# Varying a minibinder against NusB

The target was the bacterial transcription antitermination protein NusB.

Target sequence: MSEVETTNDQTPAPKRKDKKPSRSQLRSASRRLALQAVYQWQMNKTAVSEIETQFVIDQDRDMDSCDKVYFRELLQGVTASAKKLDTLFEELLDRPLSELDPIELAVMRIGSYELSQRLDVPYRVAINESVELAKGFGATESHKYVNGILDKLAQRVRREEIAARREANKESNK

Starting minibinder sequence: MFRRIAEEFKELFIRGDYERLEREVERRIRSERGRRFLQQVLVYAAMYGRAELRRRDPERGDDFAREMERFMRRVQRRMRRR

Modelled complex:
Amino acid sequence: MSEVETTNDQTPAPKRKDKKPSRSQLRSASRRLALQAVYQWQMNKTAVSEIETQFVIDQDRDMDSCDKVYFRELLQGVTASAKKLDTLFEELLDRPLSELDPIELAVMRIGSYELSQRLDVPYRVAINESVELAKGFGATESHKYVNGILDKLAQRVRREEIAARREANKESNK
Amino acid sequence: MFRRIAEEFKELFIRGDYERLEREVERRIRSERGRRFLQQVLVYAAMYGRAELRRRDPERGDDFAREMERFMRRVQRRMRRR
Repeated sequence: MSEVETTNDQTPAPKRKDKKPSRSQLRSASRRLALQAVYQWQMNKTAVSEIETQFVIDQDRDMDSCDKVYFRELLQGVTASAKKLDTLFEELLDRPLSELDPIELAVMRIGSYELSQRLDVPYRVAINESVELAKGFGATESHKYVNGILDKLAQRVRREEIAARREANKESNK
Repeated sequence: MFRRIAEEFKELFIRGDYERLEREVERRIRSERGRRFLQQVLVYAAMYGRAELRRRDPERGDDFAREMERFMRRVQRRMRRR
């Protein structure tokens, strides 16, 4: 009878085969939560420490399924250096910074932070993760725009990594 | 409970039930704890509501995002006036 529509919301579809999430999967969750927190910070002038507390208390299940240290680093790093991050990609835009979709802006900031400050994260991972955030939460076609901008930024701030990858590809083609 | 209420706000926005949305905002905007709660809830609803609508109708999702941003900015201005 009536409960059919409300069952299965907690479907077993997300259950994994007793396998704990990889570090990569935990960090992907951290990026999604950081996007939400950075977006909140952009829309409201709430202190970053208050936003962190709200996530720990109110979104505790999501926070338990991410890399909490990486979430905090992204949130604190992006918000503390937002203007500096903007100078990295602003000249690559085809429009003024003020015309960016706020989700696109948050994704650009997170991606630019990883590319410029987290050199232990491979540049393709940083770009792909930001593209996925834009696909999920941005405007239509935002992911293509984000990909183009961050790829150009990587050419400037990840030159040695890109050169090393090109050399490795030449060897494998032999 | 944050998640349940945030999902409820998301659904109200998706349906366009702004009269009920306004009542829910008015109920909470008078206290500092309510205002802090609203900030989280509205951000959640905007972000996940857009994602849900874009999957089914990309044009509606983009319109939703603009509507939500205007709504959130109005609510934020009201919070500052108390």

All structures and binding effects here were predicted from modelled interfaces, and none was measured.

## 1. Q39K

Q39K, in helix 3 of the binder, left predicted binding level with the starting design, which remained the incumbent. The glutamine had rested against target N44 and hydrogen-bonded to target T46. Lysine kept only the N44 contact, and neighbouring binder Q40 let go of target D58. These losses apparently cost little in this setting.

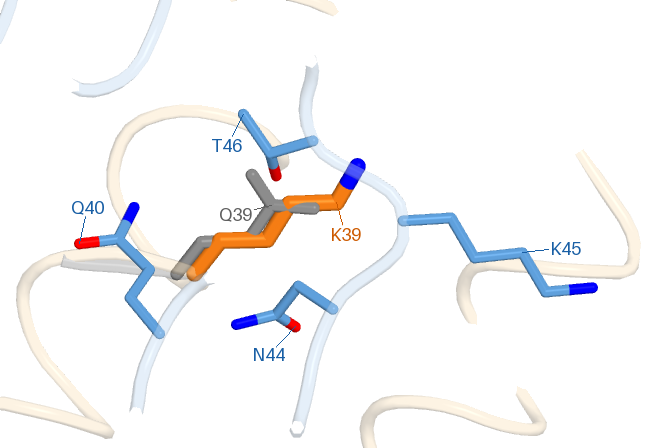
Binder change Q39K near target Q40, N44, K45 and T46, with the old side chain in gray, the new one in orange and target residues in blue. The close-ups each come from a single predicted structure, whose polar contacts are dashed; the text counts only contacts that most of the models share.

## 2. V43I and D62S

The binder carrying V43I in helix 3 and D62S in helix 4 looked like a wash in the predictions and was not kept. Isoleucine retained valine's contacts with target Y39 and Q40 and also reached target M43. Serine gave up the aspartate's contact with target A139 and its hydrogen bonds to target T140. Either those bonds mattered little or gains elsewhere offset them.

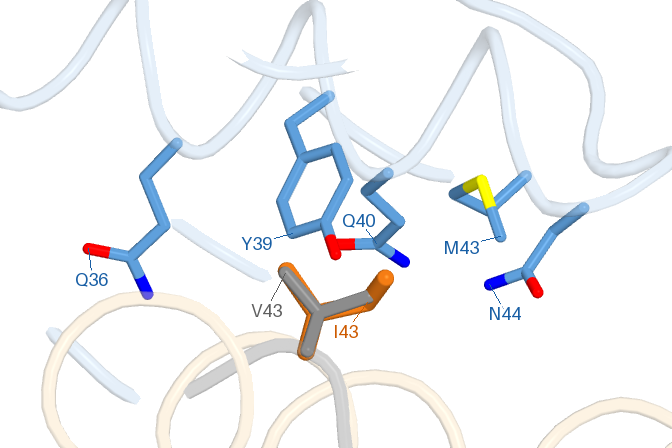
Binder change V43I near target Q36, Y39, Q40, M43 and N44.

## 3. V43L and R54Y

For V43L with R54Y, both in binder helix 3, the predicted change in binding was a large decrease. Leucine extended valine's reach to target Q36 and F55. Tyrosine lay against target G138 and A139 but lacked the arginine's hydrogen bonds to the backbone of target K135 and G138. Backbone carbonyls suit a flexible, positively charged donor, so this loss may have hurt, although the leucine could also have been responsible.

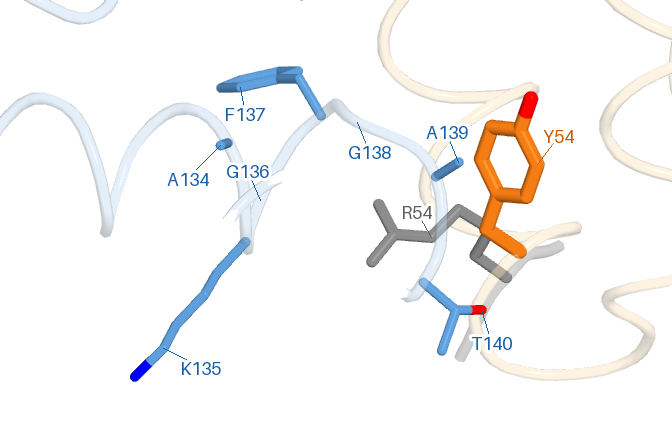
Binder change R54Y beside the target stretch from A134 to T140.

## 4. R50K

R50K, in binder helix 3, lowered predicted binding relative to the incumbent. Lysine preserved the salt bridge to target D101 and the contact with target G138, but lost the hydrogen bond to the backbone of target F137. Charge alone therefore seemed insufficient. Arginine's broad guanidinium group can engage an acid and a backbone carbonyl at once, which lysine's compact amine does less readily.

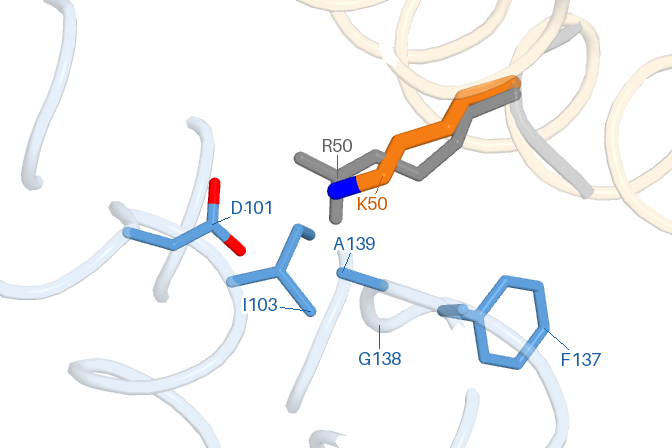
Binder change R50K near target D101, I103, F137, G138 and A139.

## 5. R54L and D62L

The variant with R54L in binder helix 3 and D62L in helix 4 looked like a step backward in the models. L54 still touched target A139, but its hydrocarbon side chain could not bond to the backbone of target K135 and G138. L62 made no lasting contact, leaving target T140 without its aspartate partner. This stretch of the target seemed to prefer polar partners, though the cost could not be divided between the changes.

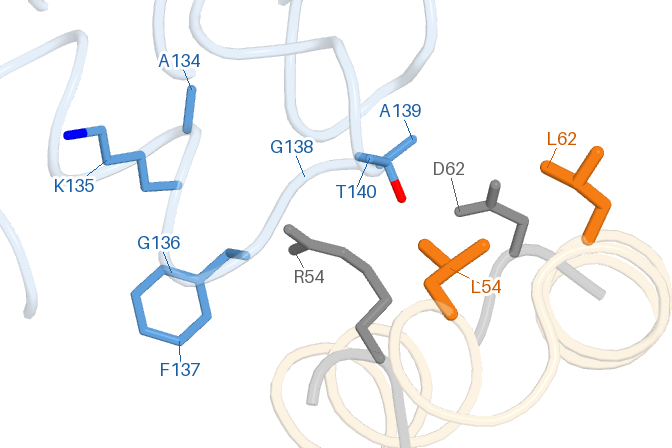
Binder changes R54L and D62L near target K135, G138, A139 and T140.

## 6. A51I and D62S

The computed effect of A51I in binder helix 3, together with D62S in helix 4, was a steep drop in binding. Alanine had sat against target F137, and isoleucine touched target G136 as well. Serine again lost hold of target A139 and T140, while binder Y48 lost its hydrogen bond to target R32. Since D62S had been tolerated in variant 2, crowding by the branched isoleucine was a plausible cause, but A51I was never tested alone.

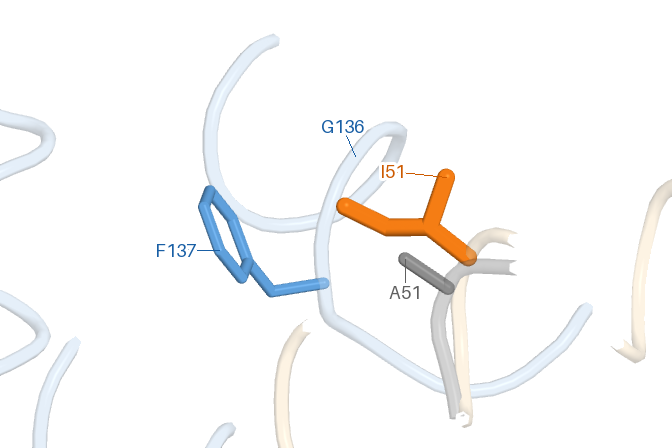
Binder change A51I beside target G136 and F137.

## 7. F2I

With F2I in helix 1 of the binder, predicted binding went down. The phenylalanine ring had spanned target D58 and Q59, whereas isoleucine reached only D58. A broad, flat side chain probably covered this surface better, even though the target residues beneath it were polar.

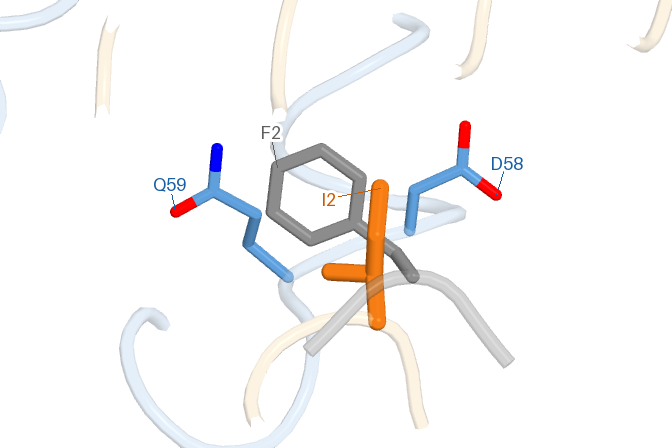
Binder change F2I beside target D58 and Q59.

## 8. R50Y and D62F

The binder with R50Y in helix 3 and D62F in helix 4 looked like a long step backward in predicted binding. Tyrosine replaced the salt bridge to target D101 with a neutral hydrogen bond and no longer engaged target F137 or G138. Phenylalanine found no stable partner in place of target A139 and T140. Neither ring reproduced the polar links it displaced, and both may have contributed.

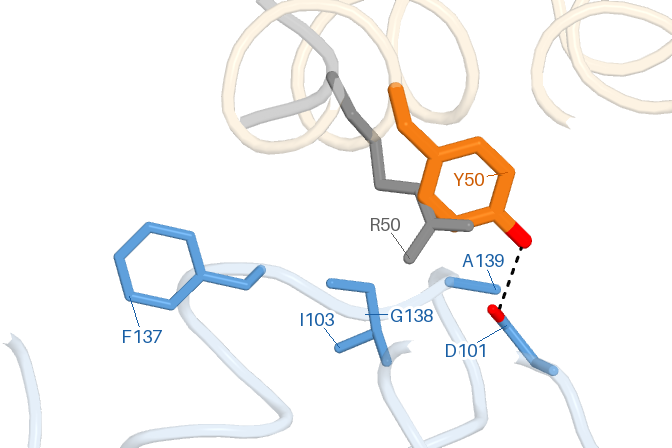
Binder change R50Y near target D101, I103, F137, G138 and A139.

## 9. R54K

For R54K, in binder helix 3, the predicted change in binding was an increase, and this variant became the incumbent. Lysine kept the hydrogen bonds to the backbone of target K135 and G138 that tyrosine and leucine had lacked, while shedding the contact with target A139. Farther away, binder Q76 settled against target M43, and binder R50 left target G138. The retained bonds could explain why lysine was tolerated, but the contacts did not clearly explain its advantage over arginine.

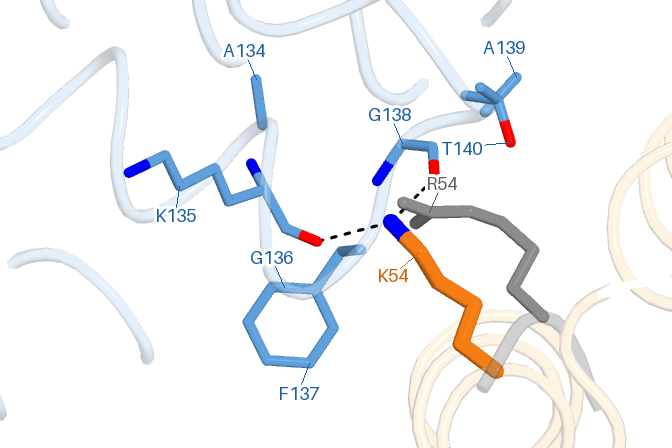
Binder change R54K beside the target stretch from A134 to T140.

## 10. Q39K and Y44R

Q39K and Y44R, both in binder helix 3, raised predicted binding over the incumbent and were carried forward with R54K. The tyrosine had only grazed target Q36 and Q59. Arginine hydrogen-bonded to both and formed a salt bridge with target D62, a good chemical match for a patch of amides and an acid. At binder position 39, lysine traded hydrogen bonds to target T46 and the target Q40 backbone for contact with target N44. Q39K alone had been neutral, which pointed toward Y44R, although that test preceded R54K.

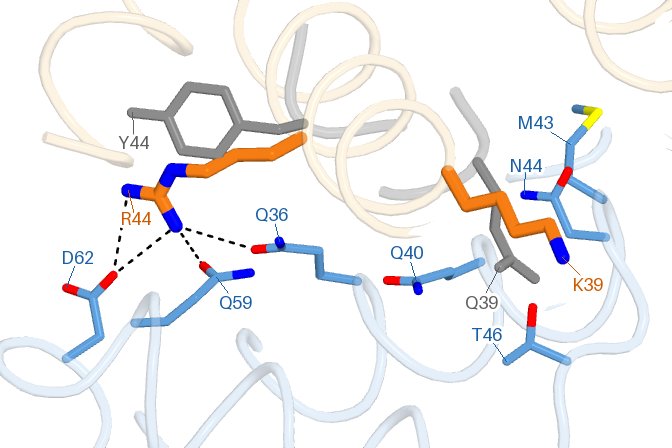
Binder changes Q39K and Y44R near target Q36, Q40, N44, T46, Q59 and D62.

## 11. R44Y and M47Y

The variant combining R44Y and M47Y in binder helix 3 looked about even with the incumbent in the predictions, so neither change was kept. Restoring Y44 removed the links to target Q36 and D62 and left only a nonbonded contact with target Q59. Y47 filled methionine's largely hydrophobic site among target L35, Q36, Y39, I103 and F137, adding a hydrogen bond to the backbone of target R32. It may have compensated for the missing arginine, or that arginine may have mattered less than its contacts suggested.

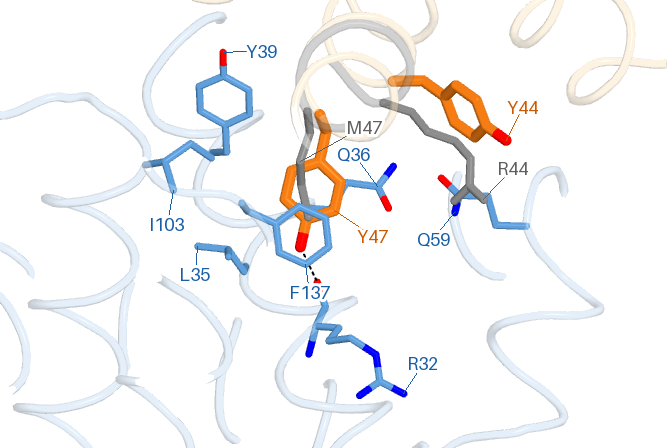
Binder changes M47Y and R44Y near target R32, L35, Q36, Y39, Q59, I103 and F137.

## 12. R50F

The modelled effect of R50F, in binder helix 3, was a decrease in binding. Phenylalanine lay along target F137, G138 and A139, but gave up the salt bridge to target D101, the contact with target I103 and the hydrogen bond to the target F137 backbone. Every replacement tried here had lost that backbone bond, supporting the idea that arginine suited the site by joining it to D101.

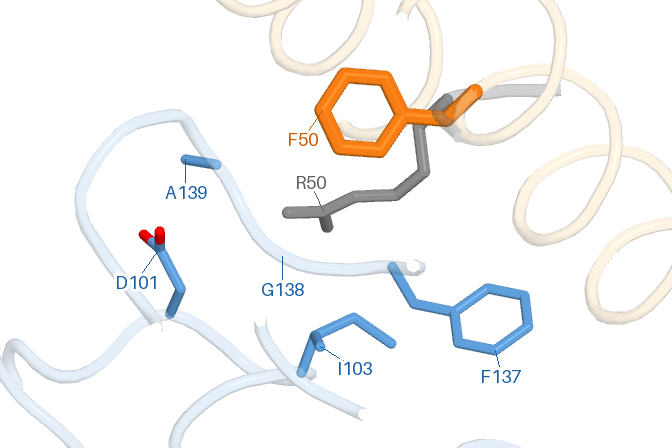
Binder change R50F near target D101, I103, F137, G138 and A139.

## 13. R44I and Q76V

R44I in binder helix 3 and Q76V in helix 4 sent predicted binding sharply down. Isoleucine stayed against target Q36 and Q59 but could neither hydrogen-bond to them nor pair with target D62. The glutamine at binder position 76 had rested on target N44, while the shorter valine only skimmed target M43 and N44. Both changes put hydrocarbon beside polar groups, and their effects could not be separated.

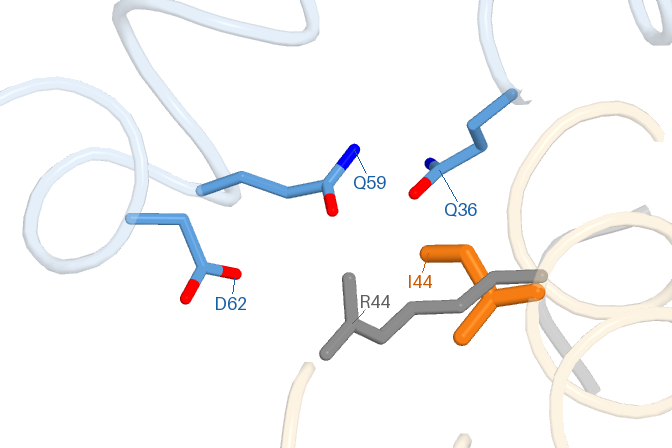
Binder change R44I near target Q36, Q59 and D62.

## 14. Y48W

The Y48W variant, changed in binder helix 3, looked like a major setback in the models. Tyrosine had hydrogen-bonded to target R32 while leaning against target F137. Tryptophan did neither and merely brushed target Q36 and D60. New salt bridges from binder R3 and R44 to target D60 did not rescue it. The larger ring, lacking a hydroxyl, probably could not occupy tyrosine's position.

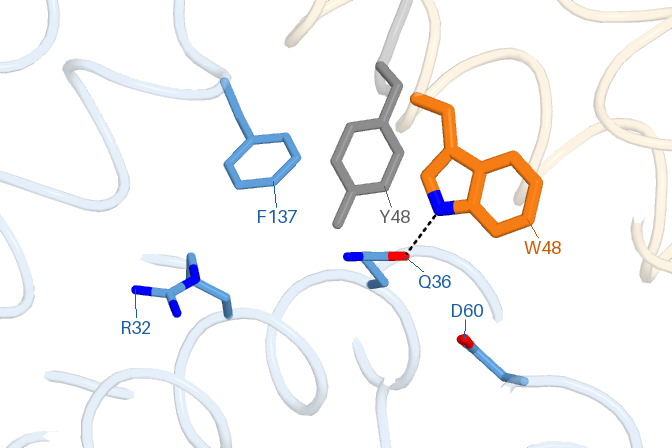
Binder change Y48W near target R32, Q36, D60 and F137.

## 15. R44E

For R44E, in binder helix 3, the predicted change in binding was a large decrease. Glutamate kept a hydrogen bond to target Q36 and found a salt bridge with target R61, but lost target Q59 and D62. Binder F2 and Q40 also lost contacts with target D58, and binder Y48 with target R32. A negative charge near target D58 and D62 probably unsettled the patch more than the new ion pair could repay.

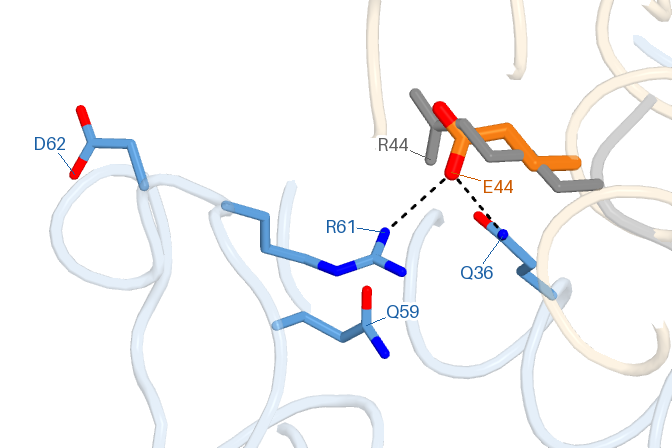
Binder change R44E near target Q36, Q59, R61 and D62.

## 16. Q40R and E69Q

Q40R in binder helix 3 and E69Q in helix 4 reduced predicted binding relative to the incumbent. Arginine turned the hydrogen bond with target D58 into a salt bridge and stayed against target Q54, but lost target Q40 and Q59. Q69 remained beside target P102 without the glutamate's hydrogen bond to target Y39. The added ion pair apparently did not make up for the lost links, though neither change was isolated.

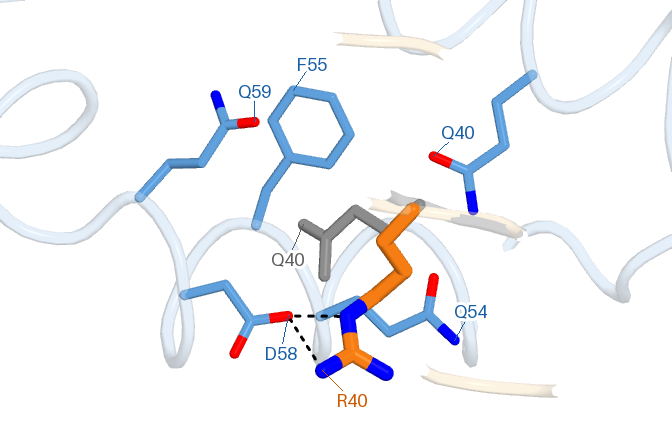
Binder change Q40R near target Q40, Q54, F55, D58 and Q59.

## The resulting design

The best design overall was variant 10, carrying Q39K, Y44R and R54K. It was predicted to bind better than the starting design, and its interface was modelled with confidence.

Final sequence: MFRRIAEEFKELFIRGDYERLEREVERRIRSERGRRFLKQVLVRAAMYGRAELKRRDPERGDDFAREMERFMRRVQRRMRRR

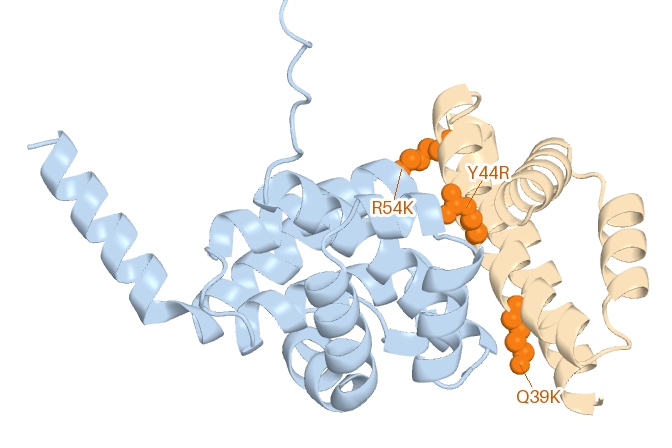
The whole final complex, with the target in pale blue, the binder in pale orange and side chains that differ from the start as orange spheres.

## What the predictions favored against NusB

Binder helix 3 carried most of the modelled interface. Its nonpolar centre used V43 against target Y39 and Q40, M47 among target L35, Y39, I103 and F137, and a small A51 against target F137. Isoleucine at 43 and tyrosine at 47 appeared tolerable, though each was tested only in a pair.

Around that centre, the predictions favored specific polar side chains on the binder: arginine at 50 to link target D101 with the F137 backbone, lysine at 54 for the backbone of target K135 and G138, and tyrosine at 48 between target R32 and F137. Arginine at 44 suited target Q36, Q59 and D62, although tyrosine was workable there. In helix 1, phenylalanine at 2 was preferred to isoleucine over target D58 and Q59. Binder position 39 accepted glutamine or lysine, and the case for keeping binder Q40, D62, E69 and Q76 rested only on paired changes.

The predictions argued most directly against an acid at binder position 44, tryptophan at 48, and lysine or phenylalanine at 50. Less directly, they discouraged bulk at 51 and side chains at 54 that failed to bond to the target backbone. Extra hydrophobic contact or a new salt bridge generally did not pay when established hydrogen bonds were lost with it.